The target is a TetR family transcriptional regulator from Cytophagales: MEVVERKQRTREQTRTGILQTAKDIARREGWQAVSIRKIADAIEYSAPVVYDYFDSKDRLLDEVRNEGFRHLRQEYERLVKLYRDPEKLLYEISLVQWQFAVQQPELYQVMYNLNGANCQVSLDESDEMKTVNEIVSRIIFSFIPKSAESIRRLYFEWWATSHGLITLGLLLRGQQPIDTSEQIYRETLRRFIRNLR

The starting design is an 88-residue minibinder: NKLFKKVLKLIRKIGKMPPEKRDKPLKKLVKMMKKLMKQSSPEEREEYLRIIFRLAFQLLDPDDFAYVANEYYKGLGMEPIFSYKRRR

Co-folded model of the target and the binder:
Amino acid sequence: MEVVERKQRTREQTRTGILQTAKDIARREGWQAVSIRKIADAIEYSAPVVYDYFDSKDRLLDEVRNEGFRHLRQEYERLVKLYRDPEKLLYEISLVQWQFAVQQPELYQVMYNLNGANCQVSLDESDEMKTVNEIVSRIIFSFIPKSAESIRRLYFEWWATSHGLITLGLLLRGQQPIDTSEQIYRETLRRFIRNLR
Amino acid sequence: NKLFKKVLKLIRKIGKMPPEKRDKPLKKLVKMMKKLMKQSSPEEREEYLRIIFRLAFQLLDPDDFAYVANEYYKGLGMEPIFSYKRRR
Repeated sequence: MEVVERKQRTREQTRTGILQTAKDIARREGWQAVSIRKIADAIEYSAPVVYDYFDSKDRLLDEVRNEGFRHLRQEYERLVKLYRDPEKLLYEISLVQWQFAVQQPELYQVMYNLNGANCQVSLDESDEMKTVNEIVSRIIFSFIPKSAESIRRLYFEWWATSHGLITLGLLLRGQQPIDTSEQIYRETLRRFIRNLR
Repeated sequence: NKLFKKVLKLIRKIGKMPPEKRDKPLKKLVKMMKKLMKQSSPEEREEYLRIIFRLAFQLLDPDDFAYVANEYYKGLGMEPIFSYKRRR
């Protein structure tokens, strides 16, 4: 019992180290540079040892994707407790998406299959994604209490506006100050949300 | 409209209740909303629902909000809008 628990804790520490190493490589060189072999070399393990934790790059990417949505879920749940005005809440959620993408672009890229971070293991919604979607859908329903179809359409419009500006902001990072892209994002999302009224 | 004002008052009252006392008032709220909408024009319904659900969003817990939305639209023959956890 105690030996099994200690082995599980050590295994989880190694698993976390593999994931962190992958993200570090991706942050420096992009996801296309990440491979099981390169991770193994970076942490001074053999490739078979790393394969024991993740049998493919896709499996590793799926776990990173889940981590990203878990982070968003936690932030959205925190904001729901702080803000009772749905207009303010949706705006703050939009800002969290921007901040997350700028601060952890390697996670954002995997979550939305960007810049060589394509995950082909599954397209099914995780529990983390479902919770994030439900929070946003509940807010949108408070503006337009109609049908599930109307909510899905407005969710798509909000997400496309947010994701489009984030993607452009990240793409233009070397050509335009990130503060300028953030200002455009803030102004655009503020107008979008006001027009939902 | 007196019934509309009563609906808003009940939302405020439910928001102040401890969770274990909310079941009957939530069912009453849905019934009152259905009655209000039945006696209202299509234009009035849209405006009333917007005001009601904005207040409900602000004052009710997320699970109670989802319950009211689902039960109201279930009575109209529509599929449930939200997945929600049962209270407790």

The site centres on a target helix carrying Glu134, Arg138 and Phe141, flanked by a loop at Pro145 and Lys146 and a patch running from Arg84 to Leu89. The binder covers it with its third and fourth helices and the loop that follows them. Nothing here is measured in a laboratory; every structure and outcome is a computed prediction. Each mutant is made from, and compared with, the best design so far, called the template.

## Mutant 1: positions 58 and 73

Swapping binder Gln58 to Glu and Tyr73 to Gln leaves predicted binding about the same. In helix 3, Glu58 touches target Arg84 but lacks the earlier hydrogen bond. In helix 4, Gln73 gives up the ring's packing against target Phe141 and Lys146, and hydrogen bonds to the backbone of Lys146 instead of Pro145. The new bond may offset some of the losses. Neither swap is kept.

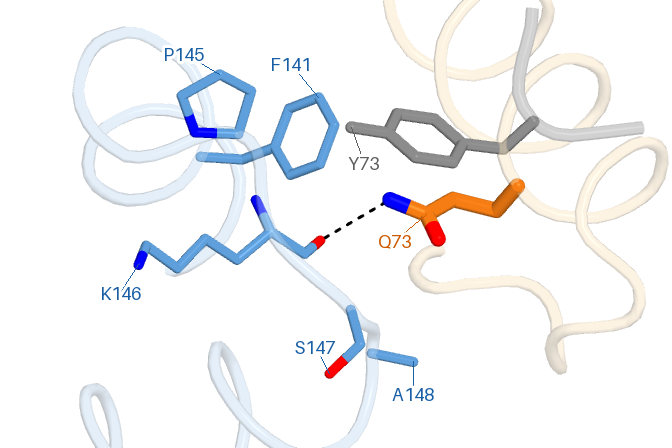
Binder Tyr73 to Gln near target Phe141, Pro145 and Lys146, with the old side chain gray, the new one orange and target residues blue. Each close-up shows one of several predicted models, with close polar atoms joined by dashes; the text counts only contacts that most of the models share.

## Mutant 2: positions 57 and 69

With Phe57 to Asp and Ala69 to Asn, the design is less likely to bind, by the model. In the template, Phe57 reaches from helix 3 into a largely nonpolar pocket formed by target Pro86, Leu89, Arg138, Ile139 and Ser142, while Ala69 in helix 4 rests on target Phe141. The mutant cannot be placed reliably. Burying a charge or an amide against these surfaces is probably costly, though either swap could be responsible. The template stays.

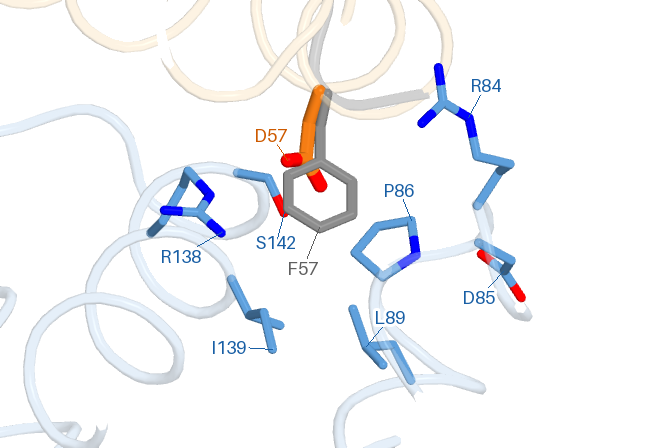
Binder Phe57 to Asp, overlaid on the template's pose, among target Pro86, Leu89 and Ile139.

## Mutant 3: positions 57 and 73

Phe57 to Ile together with Tyr73 to Arg is expected to give a weaker binder. The new contacts are uncertain. Isoleucine is hydrophobic but may be too short to fill the pocket at target Leu89 and Ile139, and arginine brings a positive charge near target Lys146. The two effects cannot be separated, and both swaps are dropped.

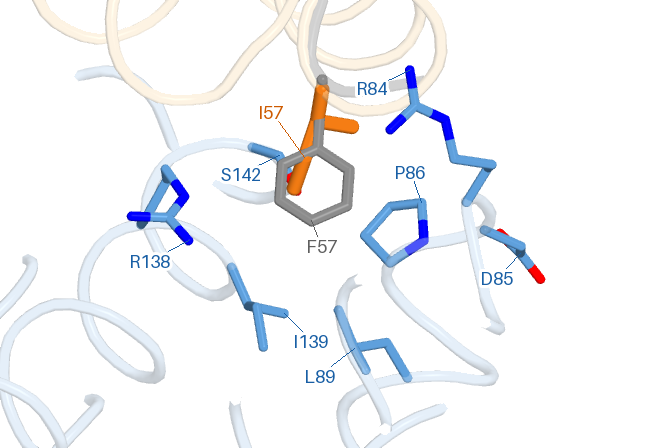
Binder Phe57 to Ile, laid onto the template's pose, beside target Leu89, Ile139 and Ser142.

## Mutant 4: positions 57 and 82

The binder swaps Phe57 to Val and Phe82 to Ala weaken predicted binding. Phe82, in the final loop, normally lies against target Ser137, Arg138 and Phe141. No dependable arrangement emerges for the mutant, but replacing two rings with small side chains presumably removes much of the buried surface. The template is unchanged.

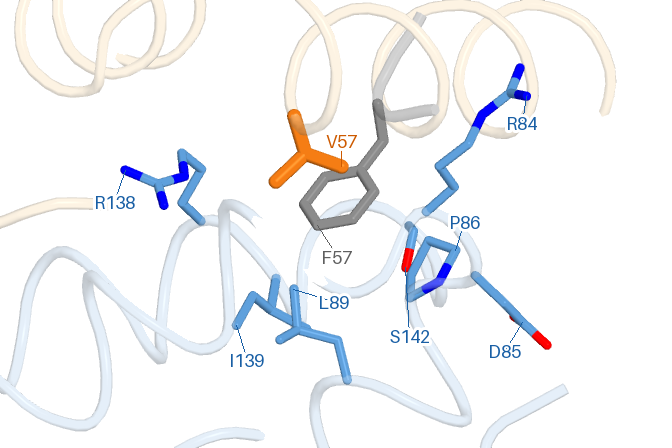
Binder Phe57 to Val with target Pro86, Leu89, Arg138 and Ile139.

## Mutant 5: position 49

Changing Leu49 to Val makes the design about as likely to bind as before, by the model. Both side chains reach target Pro145 from helix 3, so a smaller hydrophobic group seems sufficient. Elsewhere, binder Arg54 loses both a salt bridge to target Asp85 and an unfavorable approach to target Arg197, changes that may cancel. Leucine is retained.

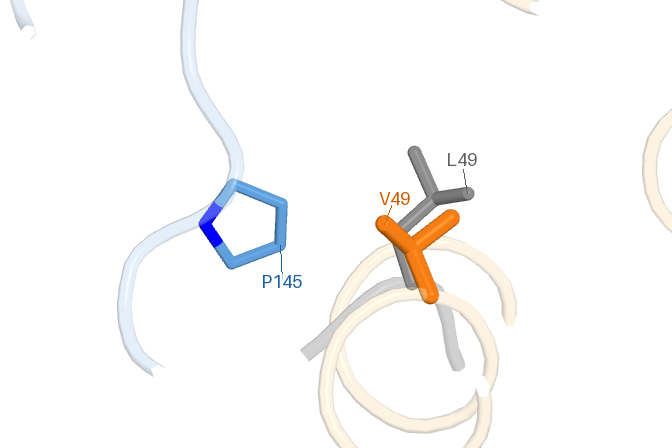
Binder Leu49 to Val next to target Pro145.

## Mutant 6: positions 57 and 82

When the binder takes Phe57 to Ile and Phe82 to Ile, predicted binding is weaker. The original rings both touch target Arg138 and its helical neighbors; where the isoleucines would sit is unresolved. Because both positions remain nonpolar, the result suggests that size or flatness matters at one or both. The template keeps its rings.

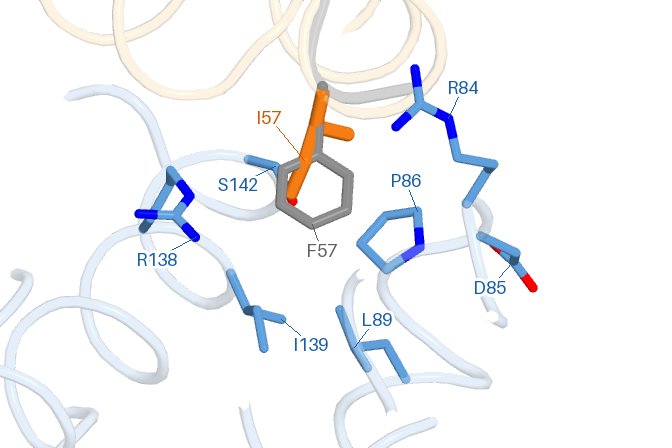
Binder Phe57 to Ile, superimposed on the template's pose, near target Leu89, Arg138 and Ile139.

## Mutant 7: position 82

Phe82 to His, on its own, yields a design expected to be a weaker binder. Its placement is uncertain, but the single swap shows that the prediction depends on this loop position. Histidine keeps a flat ring yet is smaller and more polar, which probably suits target Phe141 and the hydrocarbon stem of Arg138 less well. Phe82 stays.

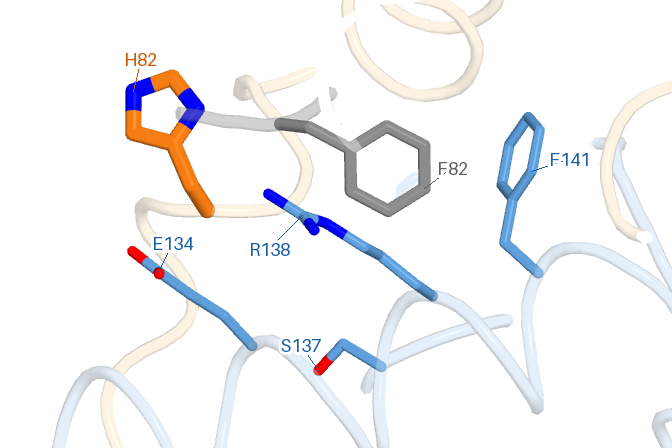
Binder Phe82 to His beside target Glu134, Ser137, Arg138 and Phe141.

## Mutant 8: positions 54 and 83

With Arg54 to Lys and Ser83 to Thr, predicted binding is stronger. In helix 3, Lys54 keeps the salt bridge to target Asp85 and the contact with Pro86. It loses the bridge to target Glu87, but avoids the like charge of Arg197 and gains a hydrogen bond between its backbone and that of Ser142. In the loop, Thr83 keeps the backbone hydrogen bond to target Glu134 and adds another. Binder Glu79 also comes to touch target Ala148 and pair with Arg152.

The gain may reflect a better fit across the site, and neither swap can be credited alone. Both enter the template.

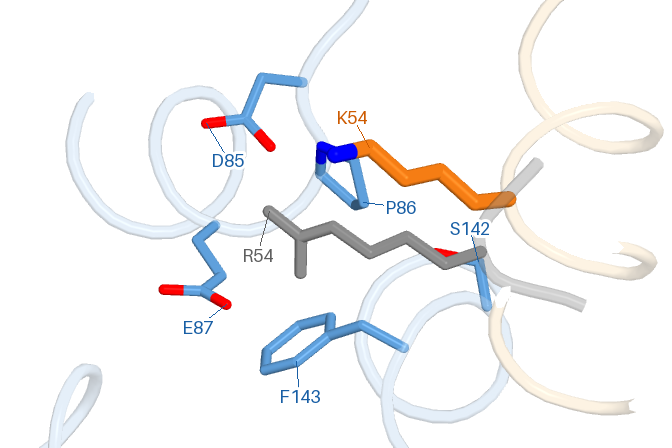
Binder Arg54 to Lys with target Asp85, Pro86, Glu87 and Ser142.

## Mutant 9: position 78

Swapping Met78 to Glu makes the design more likely to bind, by the model. The loop methionine lies against target Ser147, whereas glutamate only grazes it, so the contacts do not explain the gain. A charged side chain may simply be better suited to the watery edge of the interface. Glu78 is carried forward.

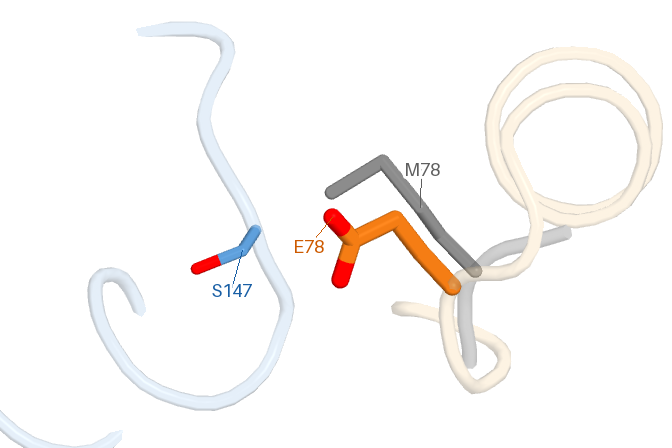
Binder Met78 to Glu near target Ser147.

## Mutant 10: positions 58 and 73

Gln58 to Ser combined with Tyr73 to His is expected to give a much weaker binder. Gln58 rests on target Arg84 and hydrogen bonds to its backbone, but serine hardly reaches it. His73 still touches target Phe141, while losing tyrosine's contacts with Lys146 and Ser147 and its bond to the Pro145 backbone. Mutant 1 kept a hydrogen bond to this loop and contact with Arg84, so loosening both ends together may be the difference. The template stands.

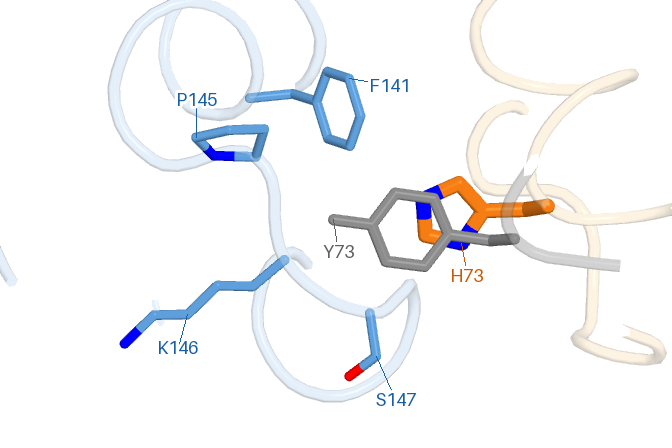
Binder Tyr73 to His with target Phe141, Pro145, Lys146 and Ser147.

## Mutant 11: positions 58 and 62

The swaps Gln58 to Asn and Pro62 to Ala strengthen predicted binding. Binder Asn58 preserves both the packing on target Arg84 and the bond to its backbone, and Ala62 in helix 4 touches target Arg138 as proline does. These unchanged contacts offer no clear explanation. A shorter amide may be easier to hold in place, or alanine may let the helix settle differently. Both swaps join the template.

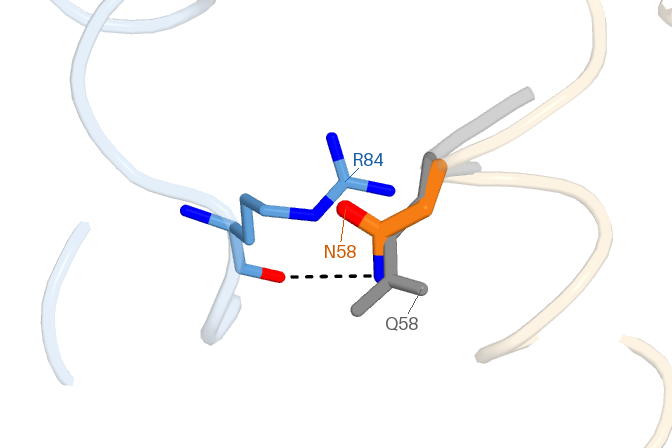
Binder Gln58 to Asn beside target Arg84.

## Mutant 12: positions 58 and 83

After Asn58 to Met and Thr83 to Pro, the design is far less likely to bind, by the model. The new residues still touch target Arg84 and Glu134, respectively, but both hydrogen bonds disappear. Methionine has no side-chain amide, and proline has no backbone NH and restricts the loop. Since mutant 1 tolerates losing a bond at position 58, proline may be the greater problem, though it is not tested alone. Neither swap is adopted.

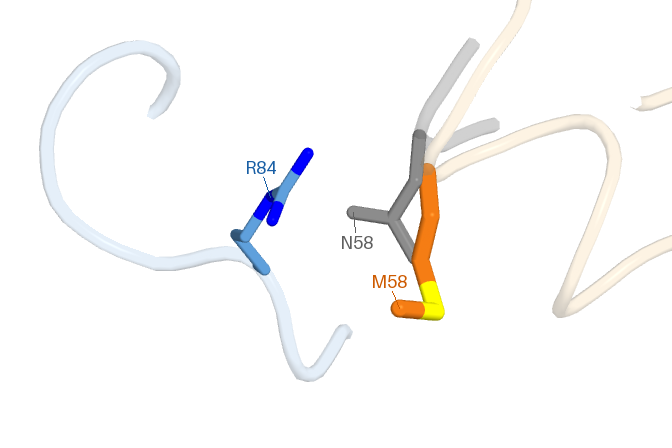
Binder Asn58 to Met beside target Arg84.

## Mutant 13: positions 54 and 81

Lys54 to Pro with Ile81 to Thr makes predicted binding much weaker. In the template, Lys54 contacts target Pro86 and Ser142, and the loop residue Ile81 covers target Phe141, Ser147 and Ala148. The mutant has no trustworthy position on the target. Proline probably distorts helix 3, while threonine offers less nonpolar surface to the target's ring. The template is retained.

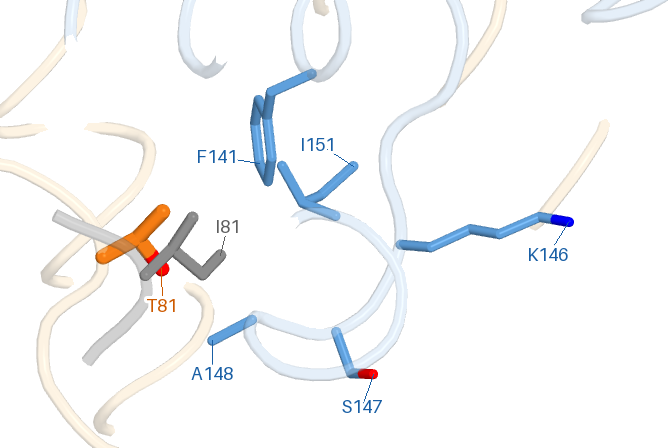
Binder Ile81 to Thr among target Phe141, Ser147 and Ala148.

## Mutant 14: positions 54 and 57

A design carrying Lys54 to Val and Phe57 to Met is expected to be a weaker binder. Val54 touches target Pro86 and Phe143 but loses the backbone bond to Ser142. Met57 occupies the pocket and picks up target Pro86, yet no longer meets Arg138, which also parts from binder Ala62. A flexible chain may support this region less well than a ring, although valine could share the blame. Both swaps are discarded.

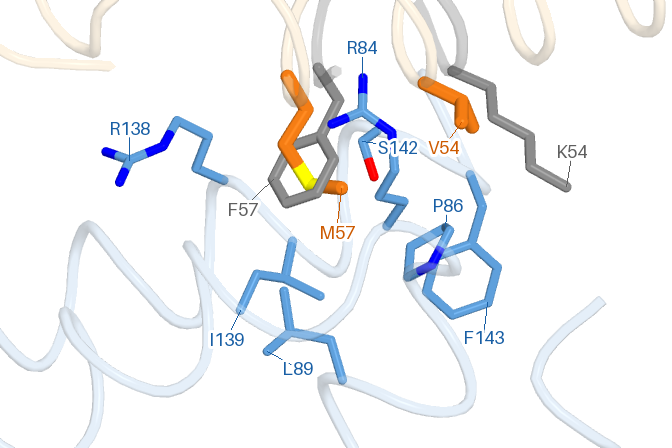
Binder Phe57 to Met and Lys54 to Val with target Pro86, Leu89, Arg138, Ser142 and Phe143.

## Mutant 15: positions 49 and 82

Swapping Leu49 to Arg and Phe82 to Lys leaves the design far less likely to bind, by the model. Leu49 normally meets target Pro145, and Phe82 spans the target helix from Glu134 to Phe141. The new contacts cannot be assigned with confidence. Both swaps put charges on packing surfaces, and lysine may also be repelled by target Arg138. The template does not change.

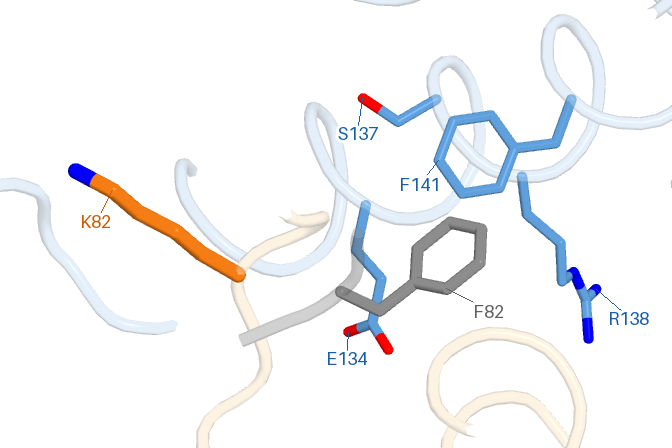
Binder Phe82 to Lys near target Glu134, Arg138 and Phe141.

## The resulting design

The best design is mutant 11, which carries Arg54 to Lys, Gln58 to Asn, Pro62 to Ala, Met78 to Glu and Ser83 to Thr. Its predicted binding is much stronger than that of the starting design, and its interface is modelled with confidence.

Its sequence is: NKLFKKVLKLIRKIGKMPPEKRDKPLKKLVKMMKKLMKQSSPEEREEYLRIIFKLAFNLLDADDFAYVANEYYKGLGEEPIFTYKRRR

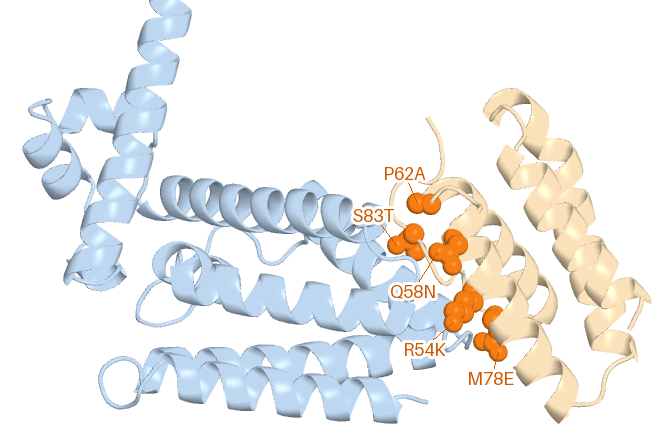
The whole final complex, with the target pale blue, the binder pale orange and side chains that differ from the start as orange spheres.

Against this target, the predictions favor an aromatic core. Binder Phe57 fills the pocket at target Leu89 and Ile139, and binder Phe82 lies over target Arg138 and Phe141. Every mutant replacing either ring is predicted to bind more weakly, though only Phe82 is tested alone. Binder Phe53, Phe65, Ala69, Tyr73 and Ile81 complete the cover around target Phe141, while leucine or valine at position 49 serves against target Pro145.

Around that core, the favored binder has lysine at 54, a small amide at 58 that bonds to the backbone of target Arg84, alanine at 62, glutamate at 78 and threonine at 83 beside target Glu134. The predictions argue against shrinking the core rings, putting polar or charged groups in their place, introducing proline at 54 or 83, and loosening the contacts of positions 58 and 73 together.